The target is an SGNH/GDSL hydrolase family protein from Chitinilyticum. Its site is a patchwork of loops and helices, where acidic side chains lie among leucines, valines and small polar residues.

The target's sequence is: MEILDSGATRRCVALLGDSIFDNASYVPGQPAVIEQLQVSLPEPWQGLLLAVDGAVTRDVQVQLQHLPEEVSHVVISSGGNDALQCLYLLGDRVNTIGEALTQLQWHIRQPFRRTYRDMLLQAKYTGRPVTVCTIYNKIPDLGLAEQAALALFNEIILEEAASLHIPVLDLRVICDEADDYSEVSTIEPSARGGQKIVDAIVTSLLSEPDHHQYSIA

The starting design is a 64-residue minibinder that meets the site with two helices: SKHTPEEIAAKRAKLERQMAHLRERMKELDAMPDGPQALPKAIKKRRVRDLLAVFSYLYAKYAA

Structure prediction before any mutation:
Amino acid sequence: MEILDSGATRRCVALLGDSIFDNASYVPGQPAVIEQLQVSLPEPWQGLLLAVDGAVTRDVQVQLQHLPEEVSHVVISSGGNDALQCLYLLGDRVNTIGEALTQLQWHIRQPFRRTYRDMLLQAKYTGRPVTVCTIYNKIPDLGLAEQAALALFNEIILEEAASLHIPVLDLRVICDEADDYSEVSTIEPSARGGQKIVDAIVTSLLSEPDHHQYSIA
Amino acid sequence: SKHTPEEIAAKRAKLERQMAHLRERMKELDAMPDGPQALPKAIKKRRVRDLLAVFSYLYAKYAA
């Protein structure tokens, strides 16, 4: 084979990131997101799983460094594990609400923004269309303080994606029901939630040659 | 809002099942050969430890 006809046969979407995509261990006896994607993609599309359960945003840079040549499109889910690693801050004692907000902003905003921006720039540098996900926030039994802290991460994701004109799949509205979350680990997608995410990915890939989902207007 | 004893029992039982799943996952990860999977294995084990710590904290919180 002299040259691959890359324009005609390179419809390969890679899932990068964390356990939102690498969720097999949390849906025993049911399909994982990558299996749902393979079934839902029309010919000649292929899905590829590069995400690693547990990855933080910095780990996605390694996934991008090893992106196979056949990958034509990239979908990234990261930030949830970055948020998990900051959860301990909610146990800190403060005297005022203003102190709490200042502490959260100081510990979260600058380090996460820098890391997330570095990842997005690397993703754009690959030259492949990139779509990112927000971190879903309708996890069963997620407390109000945890929801508020999670919003800080999502605000950064949305602002950075907007500034770089990267489309967003907003999992906060896609995974909007309790049954969208795994019974064995409620912070992971169930098979039902996974199918909703897959449907959004497939719709994004098929309905538009450029990035209209959650693009800046 | 305040939870009933039955709701608290259900939340604790759910956390117990999730923690049990994570302990089994750690056993599976420990059994994986390192080789080219060494970095993904380490990432997954770190996450299991982090989740076990969080779920244990929440579990203790519902004991009060």

All structures and effects on binding here are computed, so they are presumably sensible guesses, not measurements.

The first candidate carries Q18->I in the binder's first helix, where the glutamine hydrogen-bonds to the target's T186, including its backbone. Predicted binding is far weaker. Isoleucine rests against the target's V184 but cannot form those hydrogen bonds, which is the likely cost.

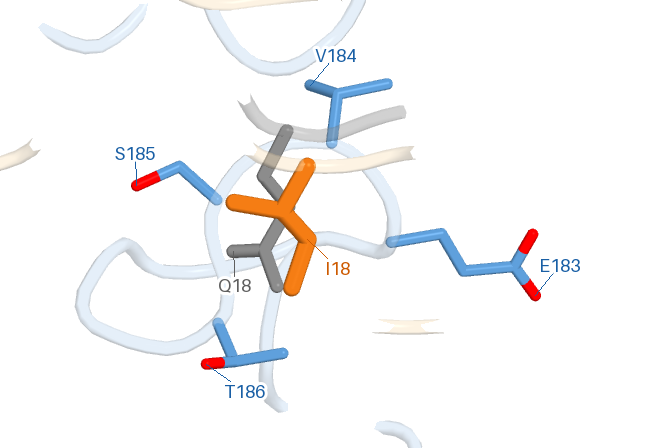
Q18->I beside the target's V184 and T186, with the old side chain gray, the new one orange and target residues blue. Each close-up shows one of several predicted models, with close polar atoms joined by dashes; the text goes by what most predictions agree on, which may be fewer bonds.

Next, R25->D replaces an arginine that hydrogen-bonds to the target's S25 and forms a salt bridge with its D53. The modelled interface deteriorates sharply. The binder no longer has a reliable placement, plausibly because one negative charge would now face another.

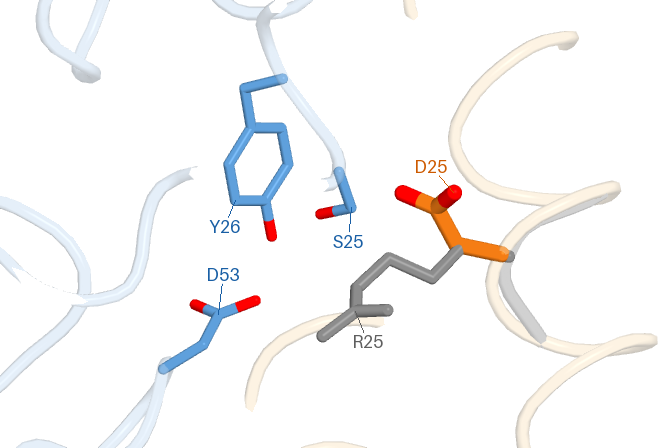
R25->D, laid onto the earlier pose, near the target's S25, Y26 and D53.

K11->M and H21->F come together. The lysine pairs with the target's D141, while the histidine lies against its Y26 and V184. Predicted binding is stronger, making this the best design so far. The binder's M11 has no steady partner, and F21 keeps the histidine's neighbors. Phenylalanine may suit that nonpolar patch better, though neither edit is tested alone.

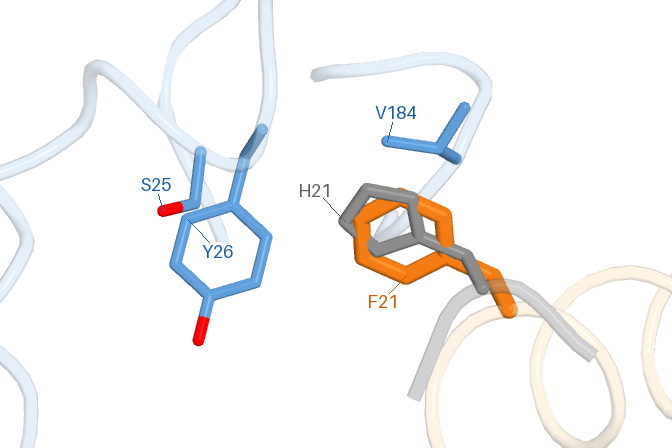
H21->F with the target's S25, Y26 and V184.

In the second helix, P40->V and D50->Q alter a proline that grazes the target's V52 and an aspartate resting on its L84. The pair is expected to reduce affinity. Both replacements touch those same neighbors, so the contacts do not explain the decline.

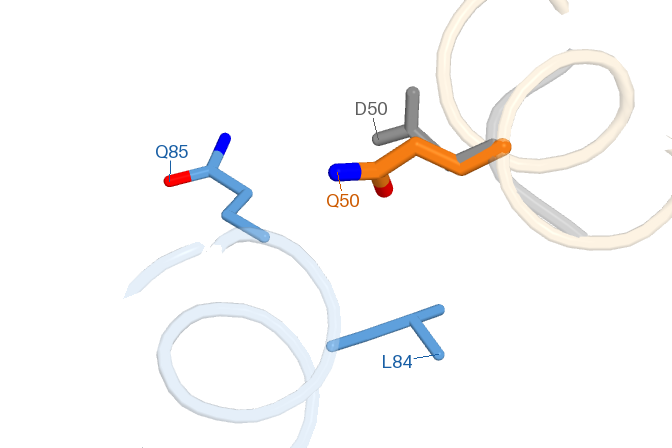
D50->Q next to the target's L84 and Q85.

Another candidate combines R46->Q with L51->F. The arginine engages the target's D59 and G54 backbone, and the leucine nestles against its L84 and I187. Predicted binding is much weaker, with no dependable docking. The lost charge pair, crowding by the larger ring, or both could be responsible.

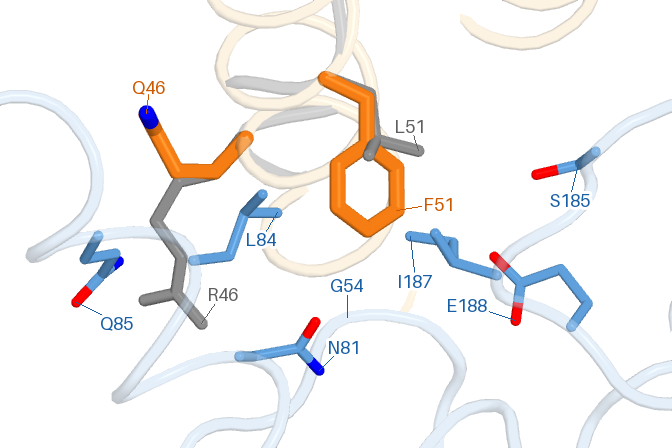
R46->Q and L51->F, laid onto the earlier pose, near the target's G54, L84 and I187.

L52->M changes a second-helix residue with no consistent target contact. Predicted binding is about the same, and the edit is not kept. Methionine finds no partner either, which probably explains the indifference.

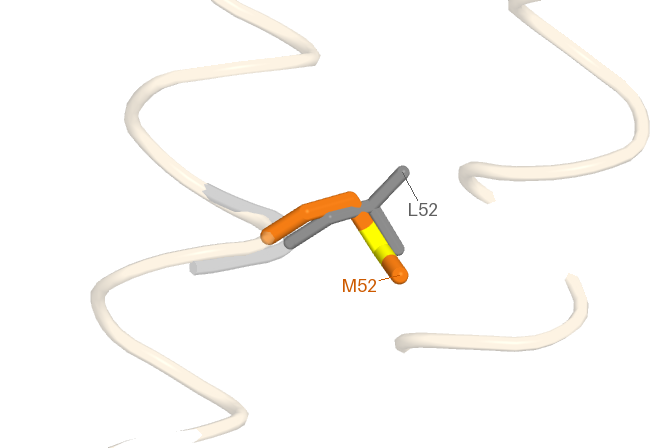
L52->M, with no target residue close enough to draw.

F21->P and R47->L affect both helices. The phenylalanine covers the target's Y26 and V184, while the arginine bridges to its D53 and E188 and hydrogen-bonds to its S19, Y26 and N81. The modelled interface deteriorates badly, leaving the binder's position uncertain. Proline may distort the first helix, and leucine cannot supply the arginine's polar interactions.

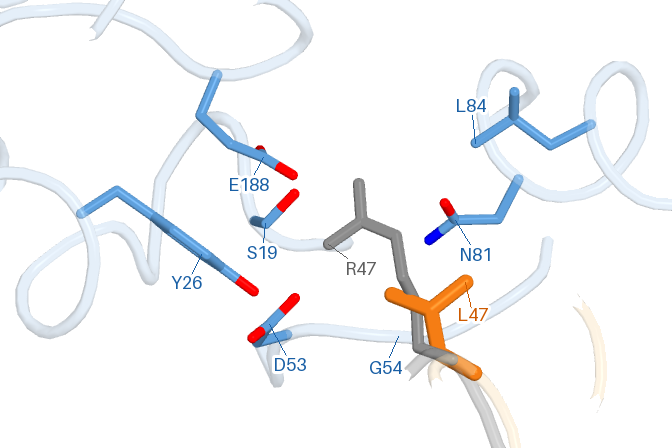
R47->L among the target's S19, Y26, D53, N81 and E188.

With I43->K and Y57->P, the binder exchanges an isoleucine lying on the target's V52, G54 and D59, and a tyrosine that skims its G91. This is predicted to weaken binding greatly. No convincing complex emerges, perhaps because lysine fits the isoleucine's niche poorly or proline disrupts the second helix.

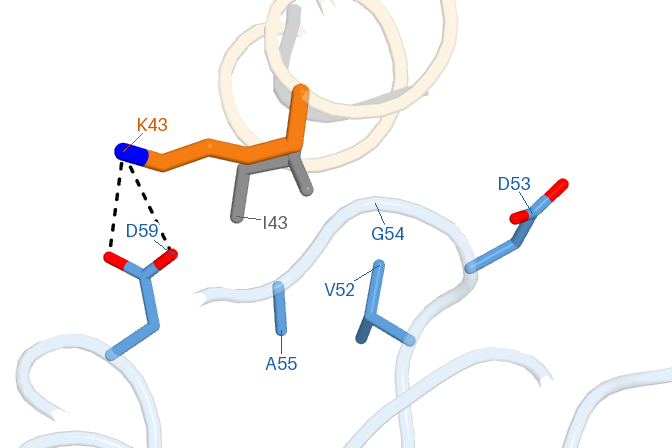
I43->K beside the target's V52, G54 and D59.

Q18->I returns, now in the binder carrying M11 and F21, where the glutamine touches the target's S185 and hydrogen-bonds to its T186. Predicted binding is again far weaker. Isoleucine settles on the target's V184 as before, suggesting that nonpolar contact is a poor trade for these hydrogen bonds.

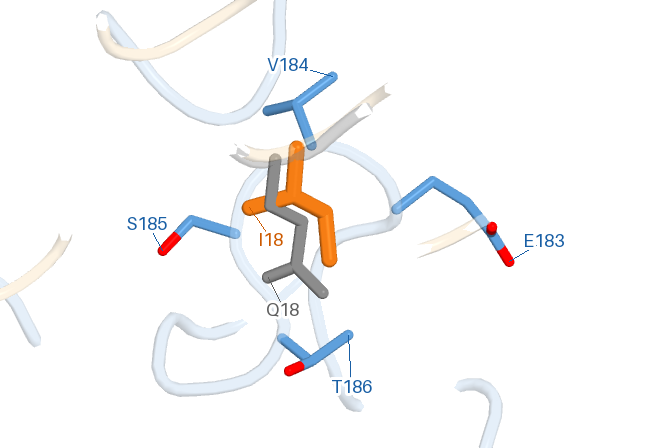
Q18->I along the target's E183, V184, S185 and T186.

R25->K swaps the positive group that meets the target's S25 and D53. The modelled interface holds about level, so arginine stays. Lysine preserves both interactions and adds a hydrogen bond to the target's Y26. Given the earlier aspartate result, charge seems to matter more here than exact shape.

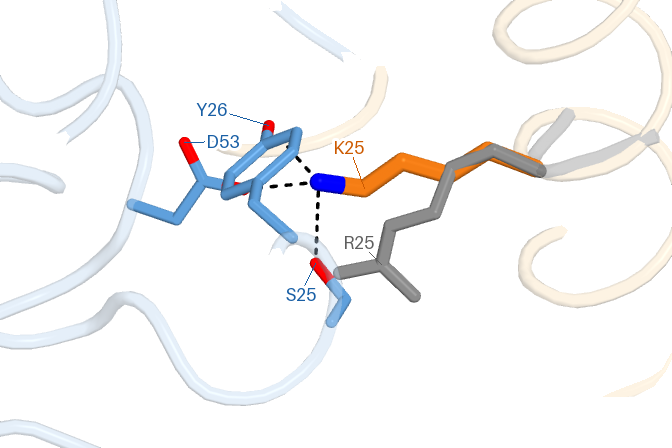
R25->K with the target's S25, Y26 and D53.

R47->K makes the same swap amid the target's S19, Y26, D53, N81 and E188. It is expected to enhance affinity and joins the best design so far. Lysine retains the salt bridges but gives up the hydrogen bond to the target's N81, and the binder's M11 now touches the target's D141. The smaller charged tip may fit more comfortably, although the contacts offer no clear explanation.

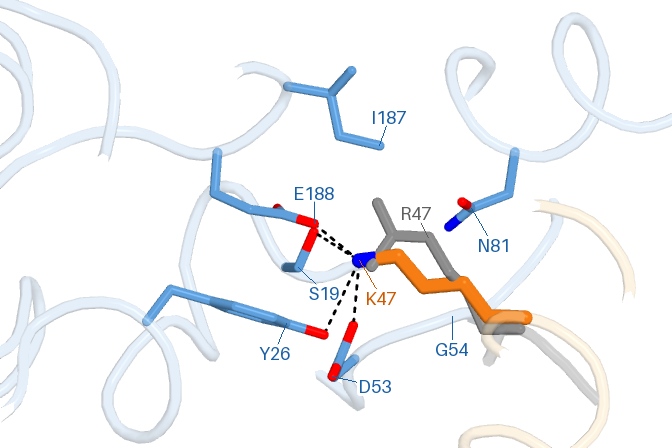
R47->K surrounded by the target's S19, Y26, D53, N81 and E188.

The next candidate pairs P40->N, at the fringe of the target's V52, with K47->F, at the lysine bridging its D53 and E188. The modelled interface deteriorates severely. Asparagine touches the target's V52, and phenylalanine lies against its G54, N81 and L84. Losing the positive charge between the acids is the likeliest cause, though the two edits are not separated.

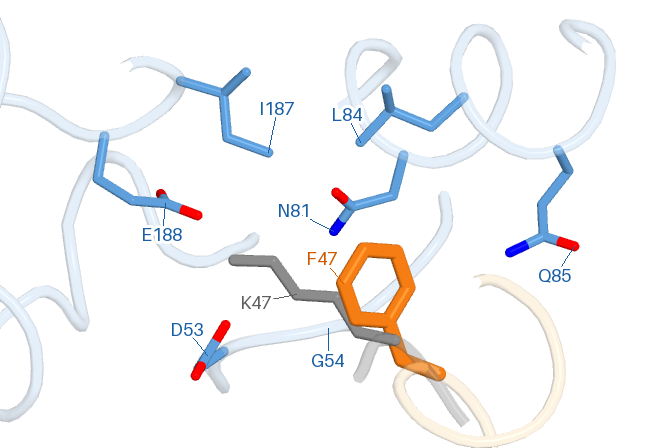
K47->F near the target's D53, G54, N81, L84 and E188.

K61->R changes a lysine near the binder's end that only brushes the target's E146. Expected affinity is essentially unchanged, and lysine remains. Arginine forms a salt bridge with that glutamate, but competition from water may leave the pair worth little.

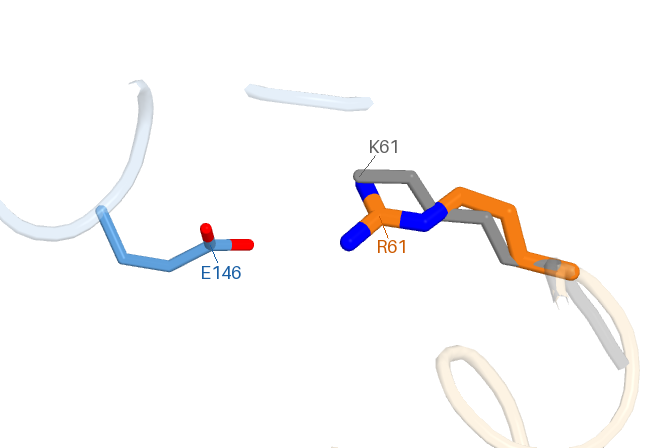
K61->R and the target's E146.

L52->M now reappears alongside V54->F. The leucine has no regular partner, while the valine touches the target's L84 and L87. The modelled interface improves, and both edits are carried forward. Phenylalanine keeps the valine's neighbors and also reaches the target's L142 and E146. The binder's Y57 and Y62 gain hydrogen bonds to the target's E146 and D141 backbone, respectively. Since methionine still lacks a steady contact and was neutral on its own earlier, the ring's wider coverage of this leucine-rich patch probably drives the gain.

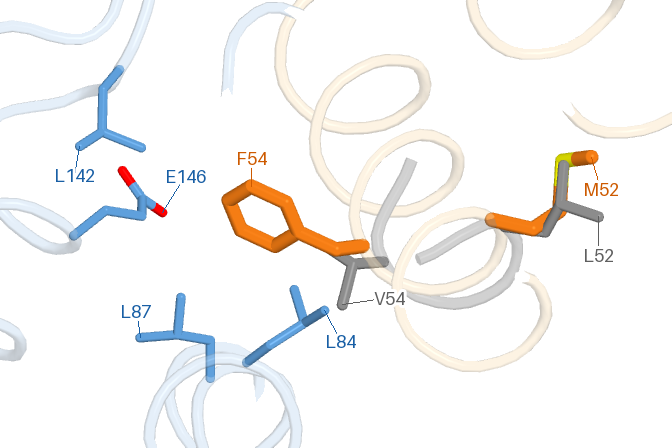
V54->F and L52->M, with the target's L84, L87, L142 and E146.

K14->N and Y57->P replace a lysine lightly touching the target's P140, D141 and T186, and the tyrosine bonded to its E146. Together they are predicted to weaken binding greatly. Asparagine stays marginal, proline makes no lasting contact, and the binder's F54 and K61 lose the target's L142 and E146, respectively. A proline-distorted second helix would plausibly account for this.

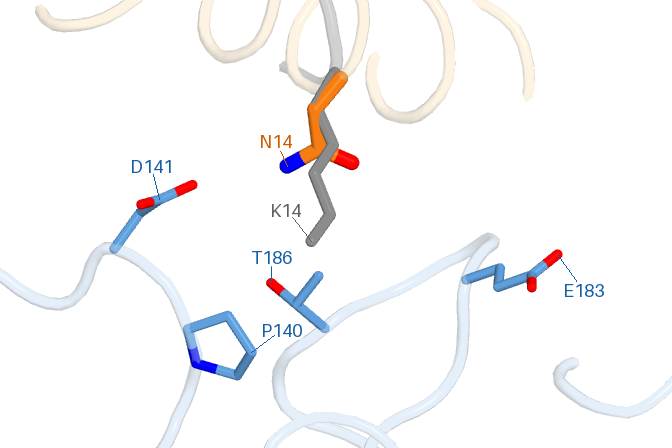
K14->N near the target's P140, D141, E183 and T186.

D50->F and F54->D trade two side chains. The aspartate touches the target's L84 and hydrogen-bonds to its Q85, while the phenylalanine spans the leucine-rich patch. Predicted binding is weaker. The new ring leans on the target's Q85, and the new aspartate scarcely reaches its L87. An aromatic group one turn away apparently cannot compensate for uncovering the patch.

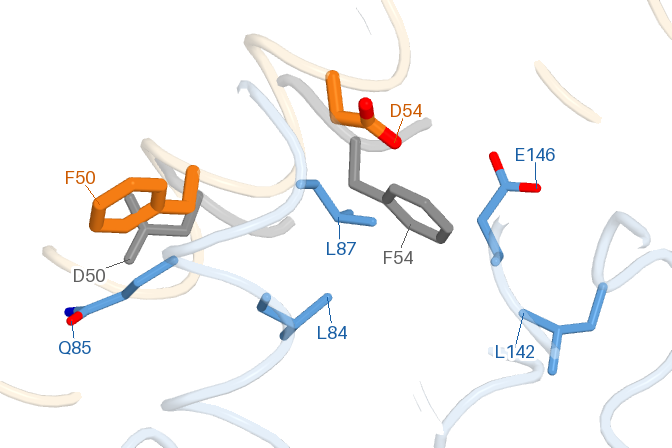
D50->F and F54->D beside the target's L84, Q85, L87 and L142.

D50->N edits that same aspartate, accompanied by Y62->L at the tyrosine bonded to the target's D141 backbone. Predicted binding hardly moves, and neither edit is adopted. Asparagine still touches the target's L84, while leucine has no steady contact. The hydrogen bonds from both positions disappear, suggesting that they contribute little.

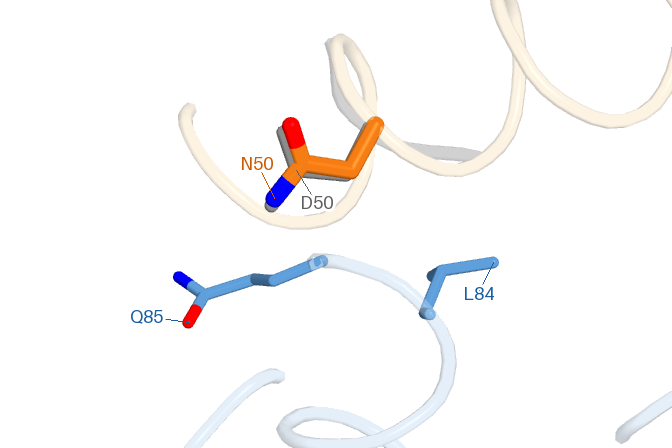
D50->N with the target's L84 and Q85.

K47->Y and L51->N replace the lysine between the target's D53 and E188 and the leucine against its L84 and I187. This candidate is expected to reduce affinity. Tyrosine makes broad contact and hydrogen-bonds to the target's E188 but forms no salt bridges, and asparagine retains only the target's I187. Both lost charge and lost nonpolar contact may contribute.

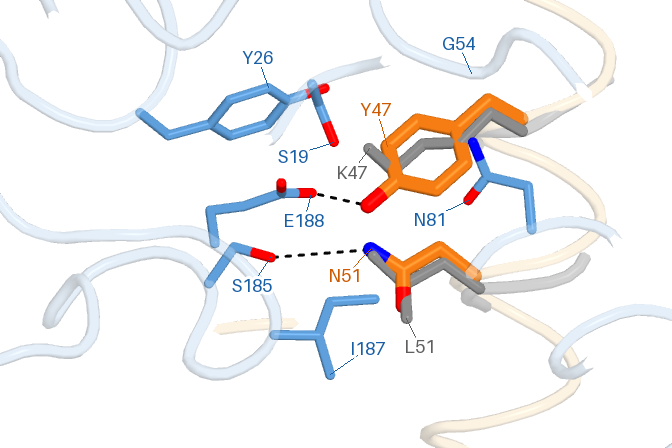
K47->Y and L51->N among the target's G54, N81, I187 and E188.

The best design overall carries K11->M, H21->F, R47->K, L52->M and V54->F. Its interface is confidently modelled, and its predicted binding is far stronger than the starting design's.

Its sequence is: SKHTPEEIAAMRAKLERQMAFLRERMKELDAMPDGPQALPKAIKKRKVRDLMAFFSYLYAKYAA

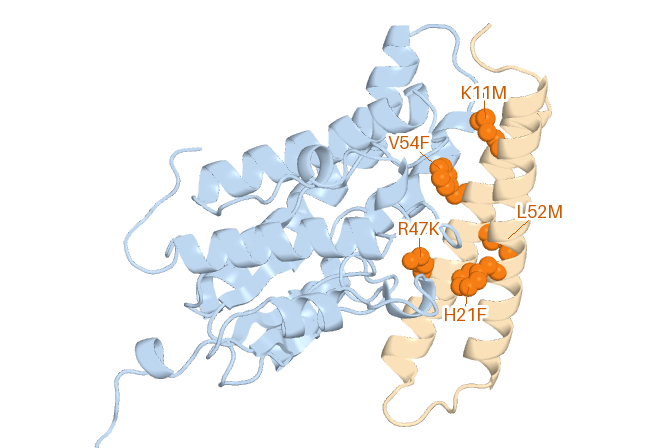
The whole final complex, with the target pale blue, the binder pale orange and side chains that differ from the start as orange spheres.

For this target, the predictions favor positive charges facing the acidic loops. Binder position 47 does best with lysine between the target's D53 and E188, and position 25 accepts lysine or arginine. Arginine at 46, facing the target's D59, also looks worth keeping, though it is changed only in a pair. Position 18 favors glutamine, which hydrogen-bonds to the target's T186.

Around these polar anchors, the predictions favor nonpolar cover, especially phenylalanine at 54 over the target's L84, L87 and L142. Paired edits also point to phenylalanine at 21, isoleucine at 43 and leucine at 51, while binder positions 52, 61 and 62 tolerate the changes tried. The changes to avoid appear to be acids at 25 or 54, uncharged side chains at 47, isoleucine at 18 and prolines within either helix.